Variants of a minibinder against FliS

A tryptophan sits among the helices that form the binding site on the target, the flagellar protein FliS from Paenibacillus. The site mixes hydrophobic side chains with threonines, tyrosines and glutamates, and the binder is a helical protein of 93 residues. All structures and outcomes here come from comparing computed models, with nothing measured.

Target sequence: MDKFTIKFTLIYWLDITRLEGIYMSIQDYQLNYLKVRVETASPGELTLILYEEFCKKLMISKNLLSKGLVDEMRIQVFKAKDILNELIITLNMDYDISKNLYELYWYYNNRLANFLISKDVAILDEVLEFGQSMVDTWKLAIQSLKPGDSL

Starting binder: MRRRGEEGLSAFELLMARRRREKGGVEEIFRRAFEAVERRRRRLEADPDSPEARELYERDAALAERLLRIPELAEAIRADPDAPEERREILRR

The two are predicted to dock like this:
Amino acid sequence: MDKFTIKFTLIYWLDITRLEGIYMSIQDYQLNYLKVRVETASPGELTLILYEEFCKKLMISKNLLSKGLVDEMRIQVFKAKDILNELIITLNMDYDISKNLYELYWYYNNRLANFLISKDVAILDEVLEFGQSMVDTWKLAIQSLKPGDSL
Amino acid sequence: MRRRGEEGLSAFELLMARRRREKGGVEEIFRRAFEAVERRRRRLEADPDSPEARELYERDAALAERLLRIPELAEAIRADPDAPEERREILRR
């Protein structure tokens, strides 16, 4: 391979490697950002992160199902169900609202089980609507309840 | 600084492990919101003609209502014979 061919090949290979490195760096940045958020989150922010990840897992599962990637879809739904189970097992039953929250999380956990059996996207969309409502509501709640605010 | 047992965890696994240490976090937001409404209600009752007291009450009541309007939660509370009356009152707004 002559000098010009080696130079063009190396430049092209470096460009491909740089693009792949940028893509991997973006993914690493997103993963590192989530880890930092989790490590530094207040209890309220941690709950918001849980709801955001719940919605993300379900949106990914919807996309995977549309591509016929059922096994990959199931992995994402099980991760979403793990979030609901974690919300359930971390309830403090000394609060009276916890009974209602338990029934809510249990209901949607069962809806996701029905979705896994039926593949009915309407069920998935119902659960996504719940998840998005939780995200939107929790964002407002933690902004309104920050220590520096009048609440 | 991370706990030693968390160094190999994916971001998702770290989230789940961290959550397990924060029992009651969801309920704390509800508790704070309902206590805020109750504080504003008492102040409005003490000074019913205050526009400021009414505005603060309506703002905090709206947040509590939004929390209670999460799909299926409002219905579960209405059906729950043990639910505090103040929650039913917020839902009737």
């Amino acid at each position: 391979m002559d000098k010009f061919t080696i130079k063009f090949t190396l430049i092209y290979w470096l460009d491909i490697t740089r693009l792949e490195g940028i893509y991997m760096s973006i993914q690493d940045y997103q993963l590192n950002y989530l880890k930092v958020r989790v490590e530094t989150a207040s209890p309220g922010e941690l709950t918001l992160i849980l709801y955001e990840e719940f919605c993300k897992k379900l949106m990914i599962s919807k996309n995977l199902l549309s591509k016929g990637l059922v096994d990959e879809m199931r992995i994402q739904v099980f991760k979403a169900k793990d979030i609901l189970n974690e919300l359930i097992i971390t309830l403090n039953m000394d609060y009276d609202i916890s009974k209602n929250l338990y029934e809510l999380y249990w209901y949607y956990n069962n809806r996701l089980a029905n979705f896994l059996i039926s593949k009915d996207v309407a069920i998935l969309d119902e659960v996504l609507e719940f998840g998005q409502s939780m995200v939107d509501t929790w964002k407002l709640a933690i902004q309104s309840l920050k220590p520096g605010d009048s609440l | 600084m991370r706990r030693r047992g968390e160094e190999g965890l994916s971001a998702f696994e770290l989230l789940m492990a961290r959550r397990r240490r924060e029992k009651g976090g969801v309920e704390e937001i509800f508790r704070r919101a309902f206590e805020a409404v109750e504080r504003r209600r008492r102040r409005l009752e003490a000074d019913p003609d205050s526009p400021e007291a009414r505005e603060l009450y309506e703002r905090d009541a709206a947040l509590a209502e939004r929390l209670l309007r999460i799909p299926e939660l409002a219905e579960a509370i209405r059906a729950d014979p043990d639910a505090p009356e103040e929650r039913r009152e917020i839902l009737r707004r």

Mutations are always in the binder. Each variant is made from, and compared with, the parent sequence, meaning the best design so far.

Variant 1 changes arginine 20 to tyrosine, glutamate 27 to isoleucine and leucine 73 to phenylalanine. On the target, the arginine forms a salt bridge with Glu86, the glutamate hydrogen-bonds to Ser98 and the Asn92 backbone, and the leucine touches Asn100 and Leu104. The variant comes out far behind in the prediction. The model cannot place it reliably, so its contacts are unknown and no single mutation can be blamed.

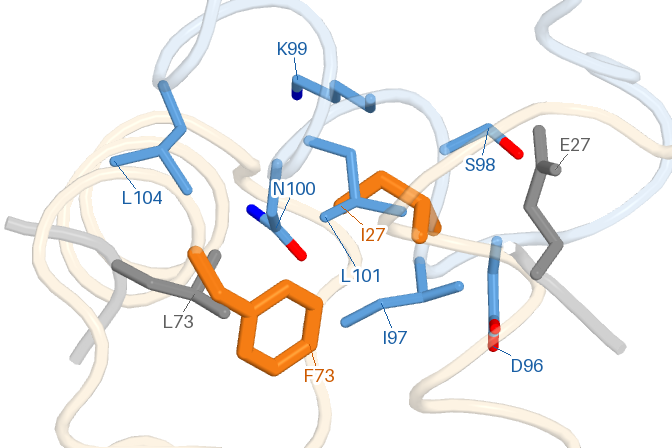
Glutamate 27 to isoleucine and leucine 73 to phenylalanine, laid onto the parent's pose, with old side chains gray, new ones orange and target residues, including Ile97, Asn100 and Leu104, blue. These views use one predicted model apiece and draw its polar contacts as dashes; the text follows the consensus of the predictions, so the two can differ.

Variant 2 changes alanine 36 to glutamine in helix 3, where the alanine has no steady contact with the target. The mutation is expected to enhance affinity greatly, and this becomes the parent sequence. The glutamine hydrogen-bonds to the backbone of target Ser144, which a methyl group cannot do. The pose also shifts, bringing binder Ile70 against target Ile97 and Leu101, so the benefit may extend beyond the new bond.

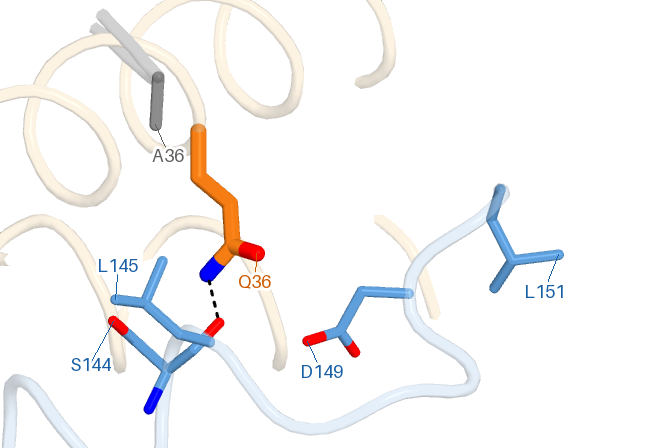
Alanine 36 to glutamine, with target Ser144 and Leu145.

Variant 3 changes valine 26 to glycine, early in helix 3. The valine rests against target Thr47 and Trp138. The change is predicted to stabilize the complex and is carried forward. The binder's backbone now hydrogen-bonds to those same residues, suggesting that removing the side chain lets the main chain reach the threonine hydroxyl and the tryptophan ring NH.

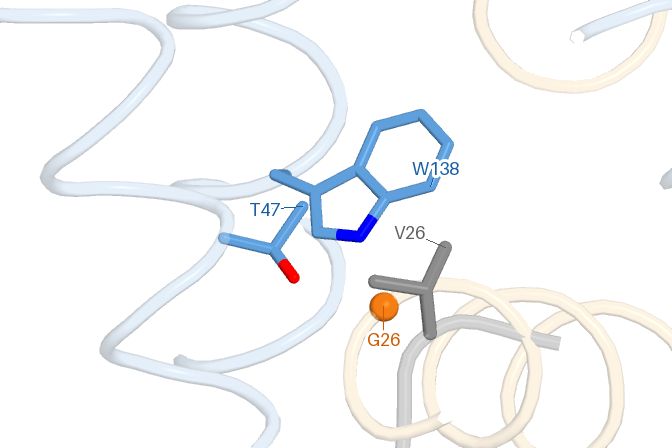
Valine 26 to glycine, with target Thr47 and Trp138.

Variant 4 changes glutamate 28 to phenylalanine. This helix 3 glutamate lies against target Tyr95 and hydrogen-bonds to it. The variant comes out behind in the prediction and is set aside. The phenylalanine still touches the tyrosine, but ring contact apparently does not make up for the lost hydrogen bond.

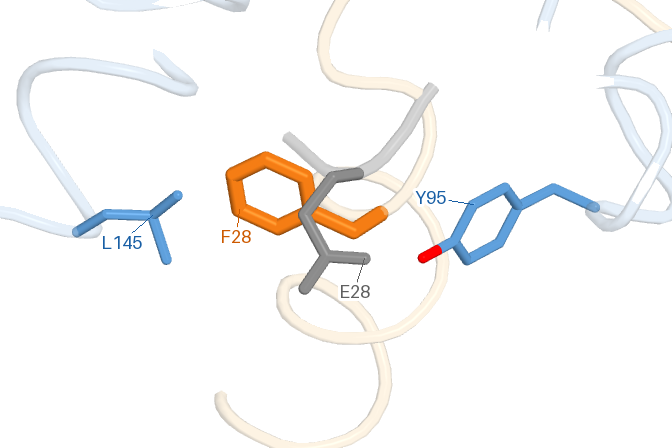
Glutamate 28 to phenylalanine, with target Tyr95 and Leu145.

Variant 5 changes lysine 23 to arginine in a loop, along with leucine 63 to isoleucine and isoleucine 70 to phenylalanine in helix 4. On the target, the lysine touches Thr90, the leucine meets Leu140 and Ala141, and the original isoleucine contacts Ile97, Leu101, Met134 and Trp138. The combination is expected to enhance affinity, and all three mutations enter the parent sequence. Binder Arg23 adds a hydrogen bond to the backbone of target Ile89, while position 63 keeps its partners. The phenylalanine spreads across target Leu104, Ser133, Met134, Thr137 and Trp138. Fuller coverage of this largely hydrophobic surface and the added bond could both help, but their shares cannot be separated.

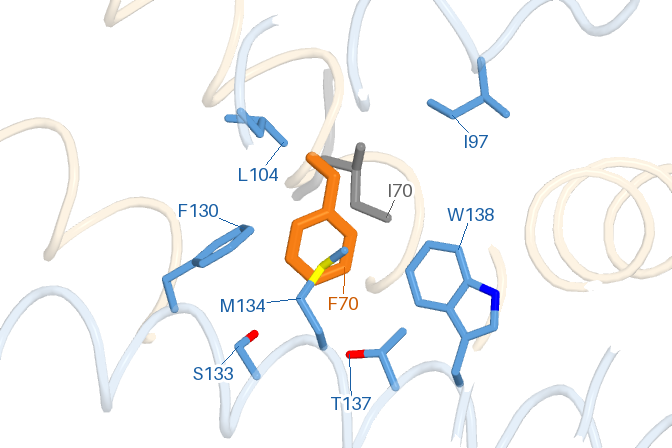
Isoleucine 70 to phenylalanine, with target Leu104, Met134, Thr137 and Trp138.

Variant 6 changes isoleucine 29 to arginine. From helix 3, the isoleucine nestles among target Gly44, Trp138, Ala141, Ile142 and Leu145. The mutation is predicted to destabilize the complex severely and is dropped. The arginine retains only target Ile142, and binder Gly26 loses its bond to target Thr47. A long, charged side chain probably cannot settle into this nonpolar patch.

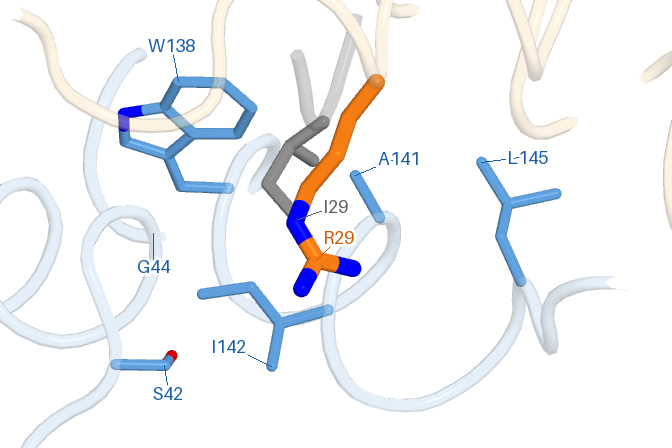
Isoleucine 29 to arginine, with target Trp138, Ala141, Ile142 and Leu145.

Variant 7 changes glutamate 28 to tryptophan, glutamate 55 to isoleucine and isoleucine 77 to tryptophan. Binder Glu28 bonds to target Tyr95; in helix 4, binder Glu55 has no steady partner and Ile77 touches target Tyr107. The set is expected to reduce affinity sharply and is not kept. The tryptophan at 28 touches target Tyr95 and Leu145 without a hydrogen bond, and neither of the other positions holds a contact. The losses at 28 and 77 may both contribute.

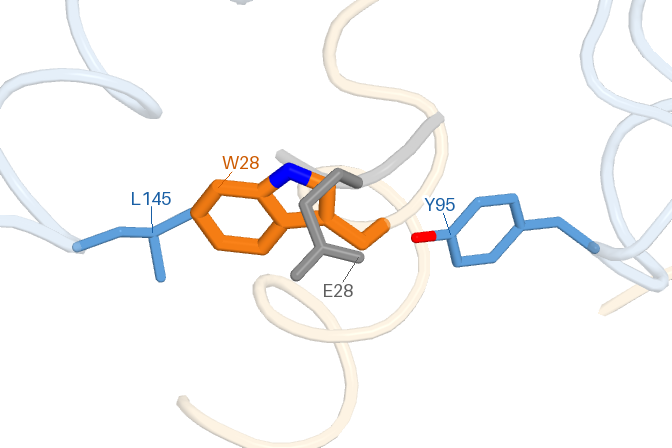
Glutamate 28 to tryptophan, with target Tyr95 and Leu145.

Variant 8 changes glutamate 27 to aspartate in helix 3. The glutamate runs along target Leu91, Tyr95 and Ile97 and bonds to the backbone of target Asn92. The variant falls behind in the prediction, so glutamate stays. Aspartate preserves the bond and the tyrosine contact but no longer reaches the leucine or isoleucine. With the charge unchanged, side-chain length is the likely difference.

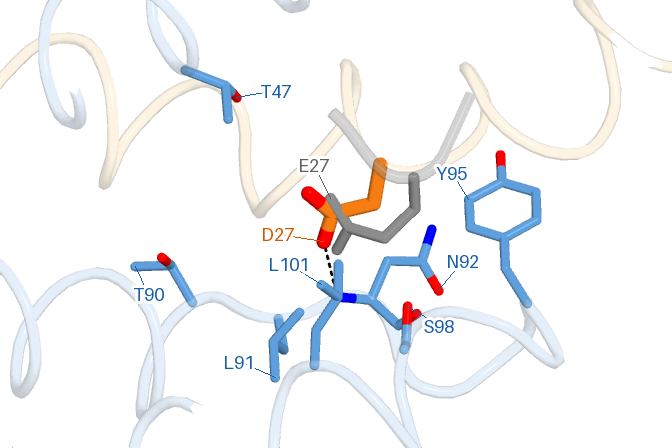
Glutamate 27 to aspartate, with target Leu91, Asn92 and Tyr95.

Variant 9 changes glutamate 22 to phenylalanine, isoleucine 29 to asparagine and phenylalanine 30 to leucine. The loop glutamate touches target Pro43, the isoleucine fills the patch beside target Trp138, and the original phenylalanine meets target Ile97 and Trp138. The variant comes out far behind in the prediction and is discarded. Positions 22 and 30 keep their partners and add others, but the asparagine holds only target Leu145, and binder Gly26 loses its backbone bonds. Position 29 is the likeliest cause, given variant 6, though it is not isolated here.

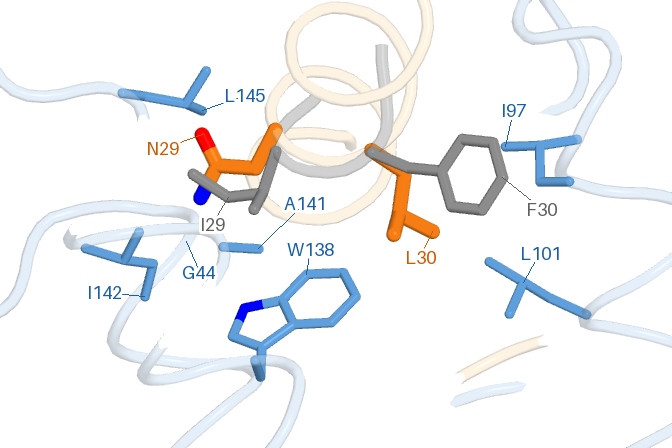
Isoleucine 29 to asparagine and phenylalanine 30 to leucine, with target Ile97, Leu101, Trp138 and Leu145.

Variant 10 changes glutamate 6 to aspartate, methionine 16 to isoleucine and leucine 91 to serine, in helices 1, 2 and 5. On the target, the glutamate grazes Lys35, the methionine contacts Leu50, Ile83 and Glu86, and the leucine meets Glu129 and Phe130. Predicted affinity is about the same, and the parent sequence stands. The aspartate has no steady contact, the isoleucine keeps target Glu86 and the serine keeps target Glu129. Gains elsewhere, including a salt bridge from binder Arg59 to target Asp149, may offset the lost packing.

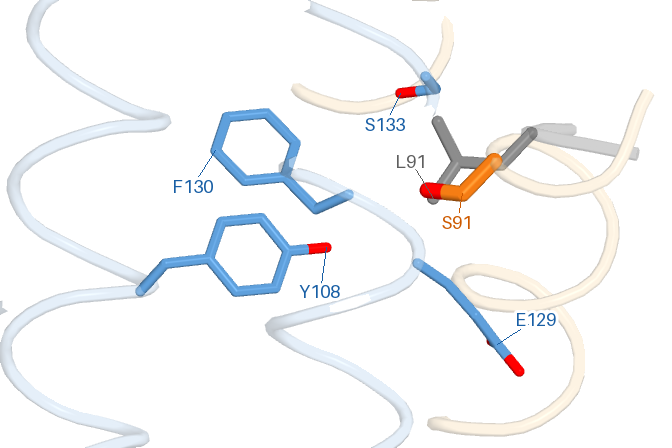
Leucine 91 to serine, with target Glu129 and Phe130.

Variant 11 changes isoleucine 29 to glutamate, replacing the side chain that lies among target Gly44, Trp138, Ala141, Ile142 and Leu145. The mutation is expected to reduce affinity and is left out. Only the contact with target Leu145 survives, and binder Gly26 again loses its bond to target Thr47. The patch seems to disfavor polar side chains whatever their charge, presumably because burying them costs their hydration.

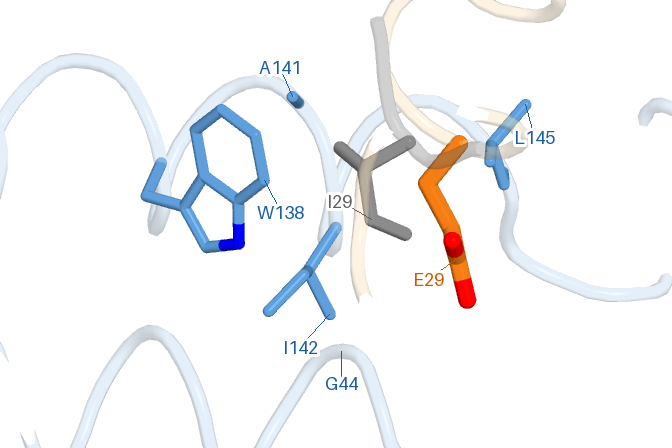
Isoleucine 29 to glutamate, with target Gly44, Trp138, Ile142 and Leu145.

Variant 12 changes arginine 32 to alanine in helix 3, where the arginine leans on target Leu145. It comes out about level in the prediction and is not adopted. Alanine touches the same leucine and no other contact changes, so the charged end of the arginine appears to add little.

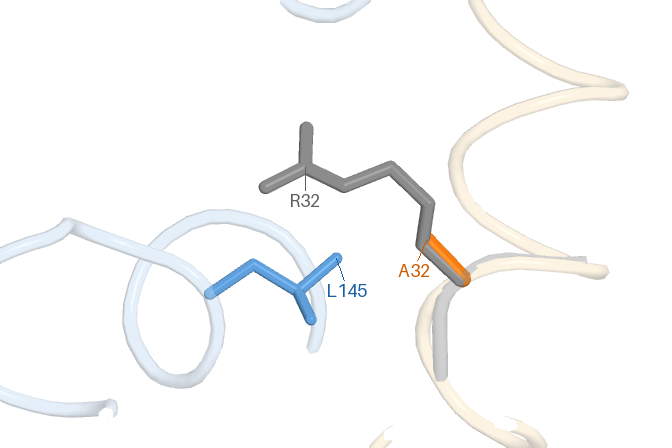
Arginine 32 to alanine, with target Leu145.

Variant 13 changes glycine 26 to methionine. The glycine's backbone bonds to target Thr47 and Trp138. The mutation is predicted to destabilize the complex, and glycine remains. Methionine reaches target Thr47, Tyr51, Leu101 and Trp138, but the backbone bonds disappear. As with valine, side-chain packing here seems worth less than a close approach of the main chain.

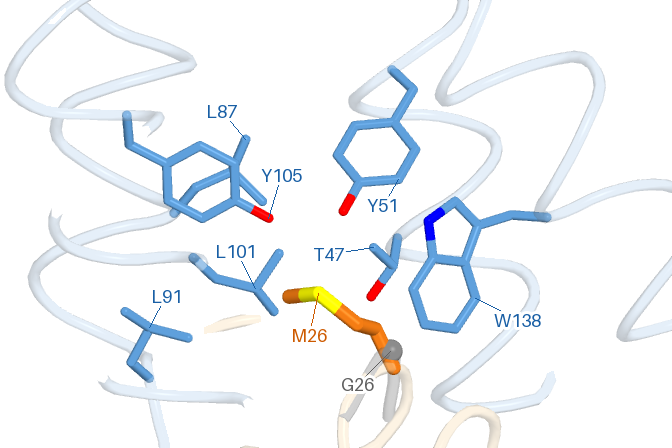
Glycine 26 to methionine, with target Thr47, Tyr51, Leu101 and Trp138.

Variant 14 changes glutamine 36 to asparagine, glutamate 55 to tyrosine and arginine 87 to tryptophan. The glutamine bonds to the backbone of target Ser144, the glutamate has no steady partner, and the arginine, in helix 5, bonds to target Tyr107 and pairs with target Glu126. A large reduction in affinity is expected, so none is kept. The asparagine only brushes target Leu145, the tyrosine finds no partner, and the tryptophan lies against target Asp96 and Ile97. Losing polar anchors at both 36 and 87 plausibly unsettles the binder.

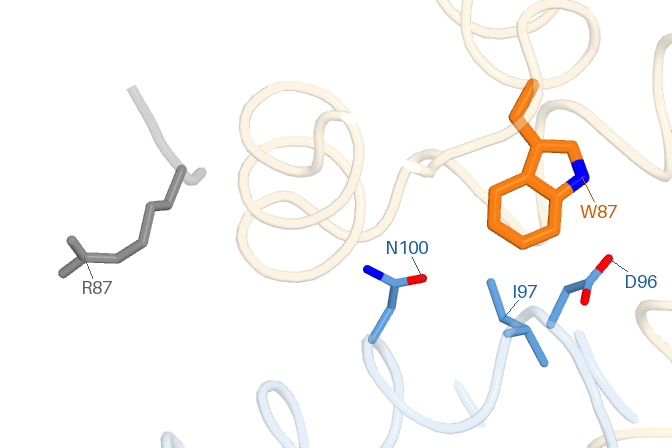
Arginine 87 to tryptophan, with the parent laid onto the new pose beside target Asp96, Ile97 and Asn100.

Variant 15 changes isoleucine 77 to tyrosine. The isoleucine sits against target Tyr107. This variant comes out behind in the prediction and is dropped. The new tyrosine makes no steady contact, and binder Gly26 loses its bond to target Trp138. Tryptophan also loses contact at this position, which suggests that large rings fit poorly.

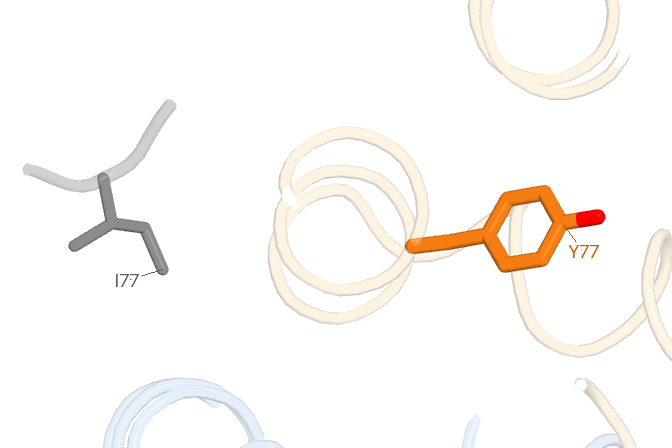
Isoleucine 77 to tyrosine, with the parent laid onto the new pose and no target residue near enough to draw.

Variant 16 changes arginine 20 to glutamine, arginine 78 to asparagine and arginine 87 to methionine. From helices 2, 4 and 5, these arginines form salt bridges with target Glu86, Glu103 and Glu126, respectively. The set is predicted to destabilize the complex and is not carried forward. The glutamine and asparagine hydrogen-bond to their glutamates, while the methionine only touches target Tyr107. Neutral residues probably complement these acidic spots less well, although no individual bridge is tested.

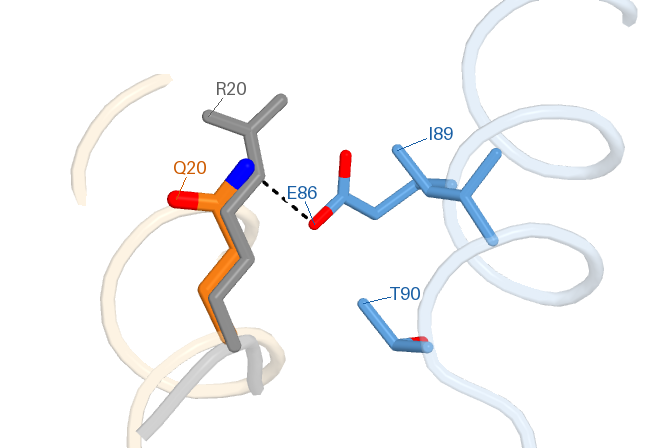
Arginine 20 to glutamine, with target Glu86, Ile89 and Thr90.

Variant 17 changes arginine 19 to methionine in helix 2. The arginine hydrogen-bonds to target Thr47 and Thr90 and touches target Leu50. Expected affinity is essentially unchanged, and the parent sequence is retained. Methionine lies against target Leu46, Leu50 and Thr90, so nonpolar contact may compensate for the missing bonds.

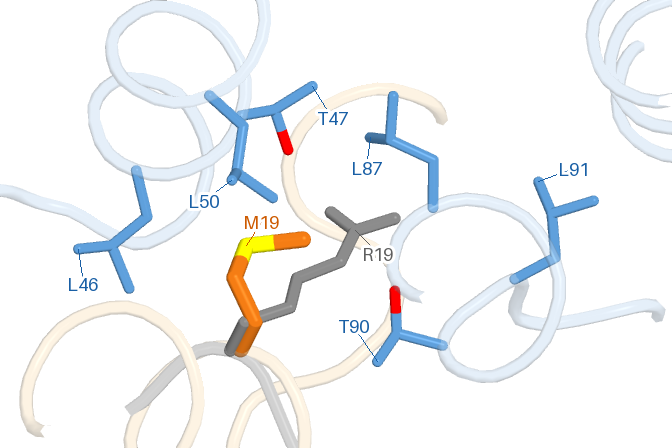
Arginine 19 to methionine, with target Leu46, Thr47, Leu50 and Thr90.

Variant 18 changes glycine 26 to valine, glutamate 55 to arginine and phenylalanine 70 to isoleucine. The glycine bonds to target Thr47 and Trp138, the glutamate has no steady contact, and the phenylalanine covers the surface around target Met134. The variant comes out behind in the prediction and is set aside. Valine replaces the backbone bonds with packing, the arginine finds no partner, and isoleucine trades target Leu104, Ser133 and Thr137 for Ile97 and Leu101. The result agrees with variant 3, but leaves the separate effect of position 70 unresolved.

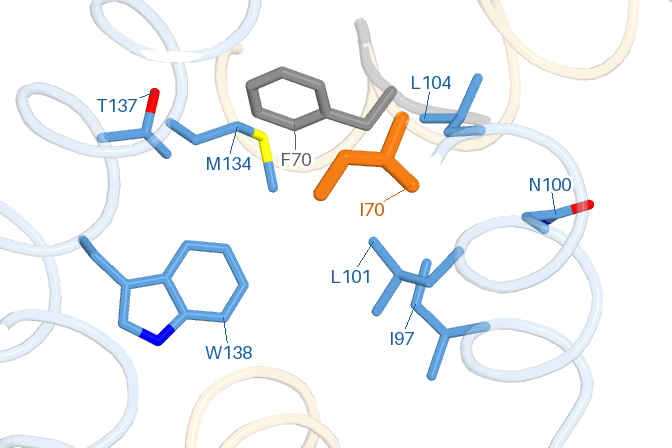
Phenylalanine 70 to isoleucine, with target Ile97, Leu101, Met134 and Trp138.

The best design overall is variant 5, which comes out far ahead of the start in the prediction and has a confidently modelled interface. It carries lysine 23 to arginine, valine 26 to glycine, alanine 36 to glutamine, leucine 63 to isoleucine and isoleucine 70 to phenylalanine.

Final binder: MRRRGEEGLSAFELLMARRRRERGGGEEIFRRAFEQVERRRRRLEADPDSPEARELYERDAAIAERLLRFPELAEAIRADPDAPEERREILRR

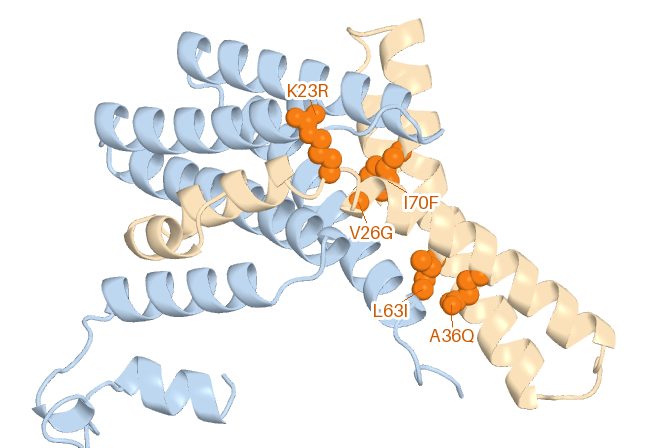
The whole final complex, with the target pale blue, the binder pale orange and side chains that differ from the start as orange spheres.

The predictions favor a binder whose helix 3 fits closely around target Trp138. That means glycine at 26 for backbone hydrogen bonds, and a hydrophobic side chain, here isoleucine, at 29. Glutamates at 27 and 28 suit the target loop around Asn92 and Tyr95, and glutamine at 36 reaches the backbone of target Ser144. In helix 4, isoleucine at 77 suits target Tyr107. Phenylalanine at 70, arginine at 23 and the arginines at 20, 78 and 87 that face target glutamates also appear favorable, though only on the evidence of combined mutations.

Binder positions 19 and 32 tolerate the substitutions tried, as do 6, 16 and 91 when changed together. The predictions argue against a bulky side chain at 26, a shorter one at 27, a polar or charged one at 29, and aromatic rings at 28 or 77.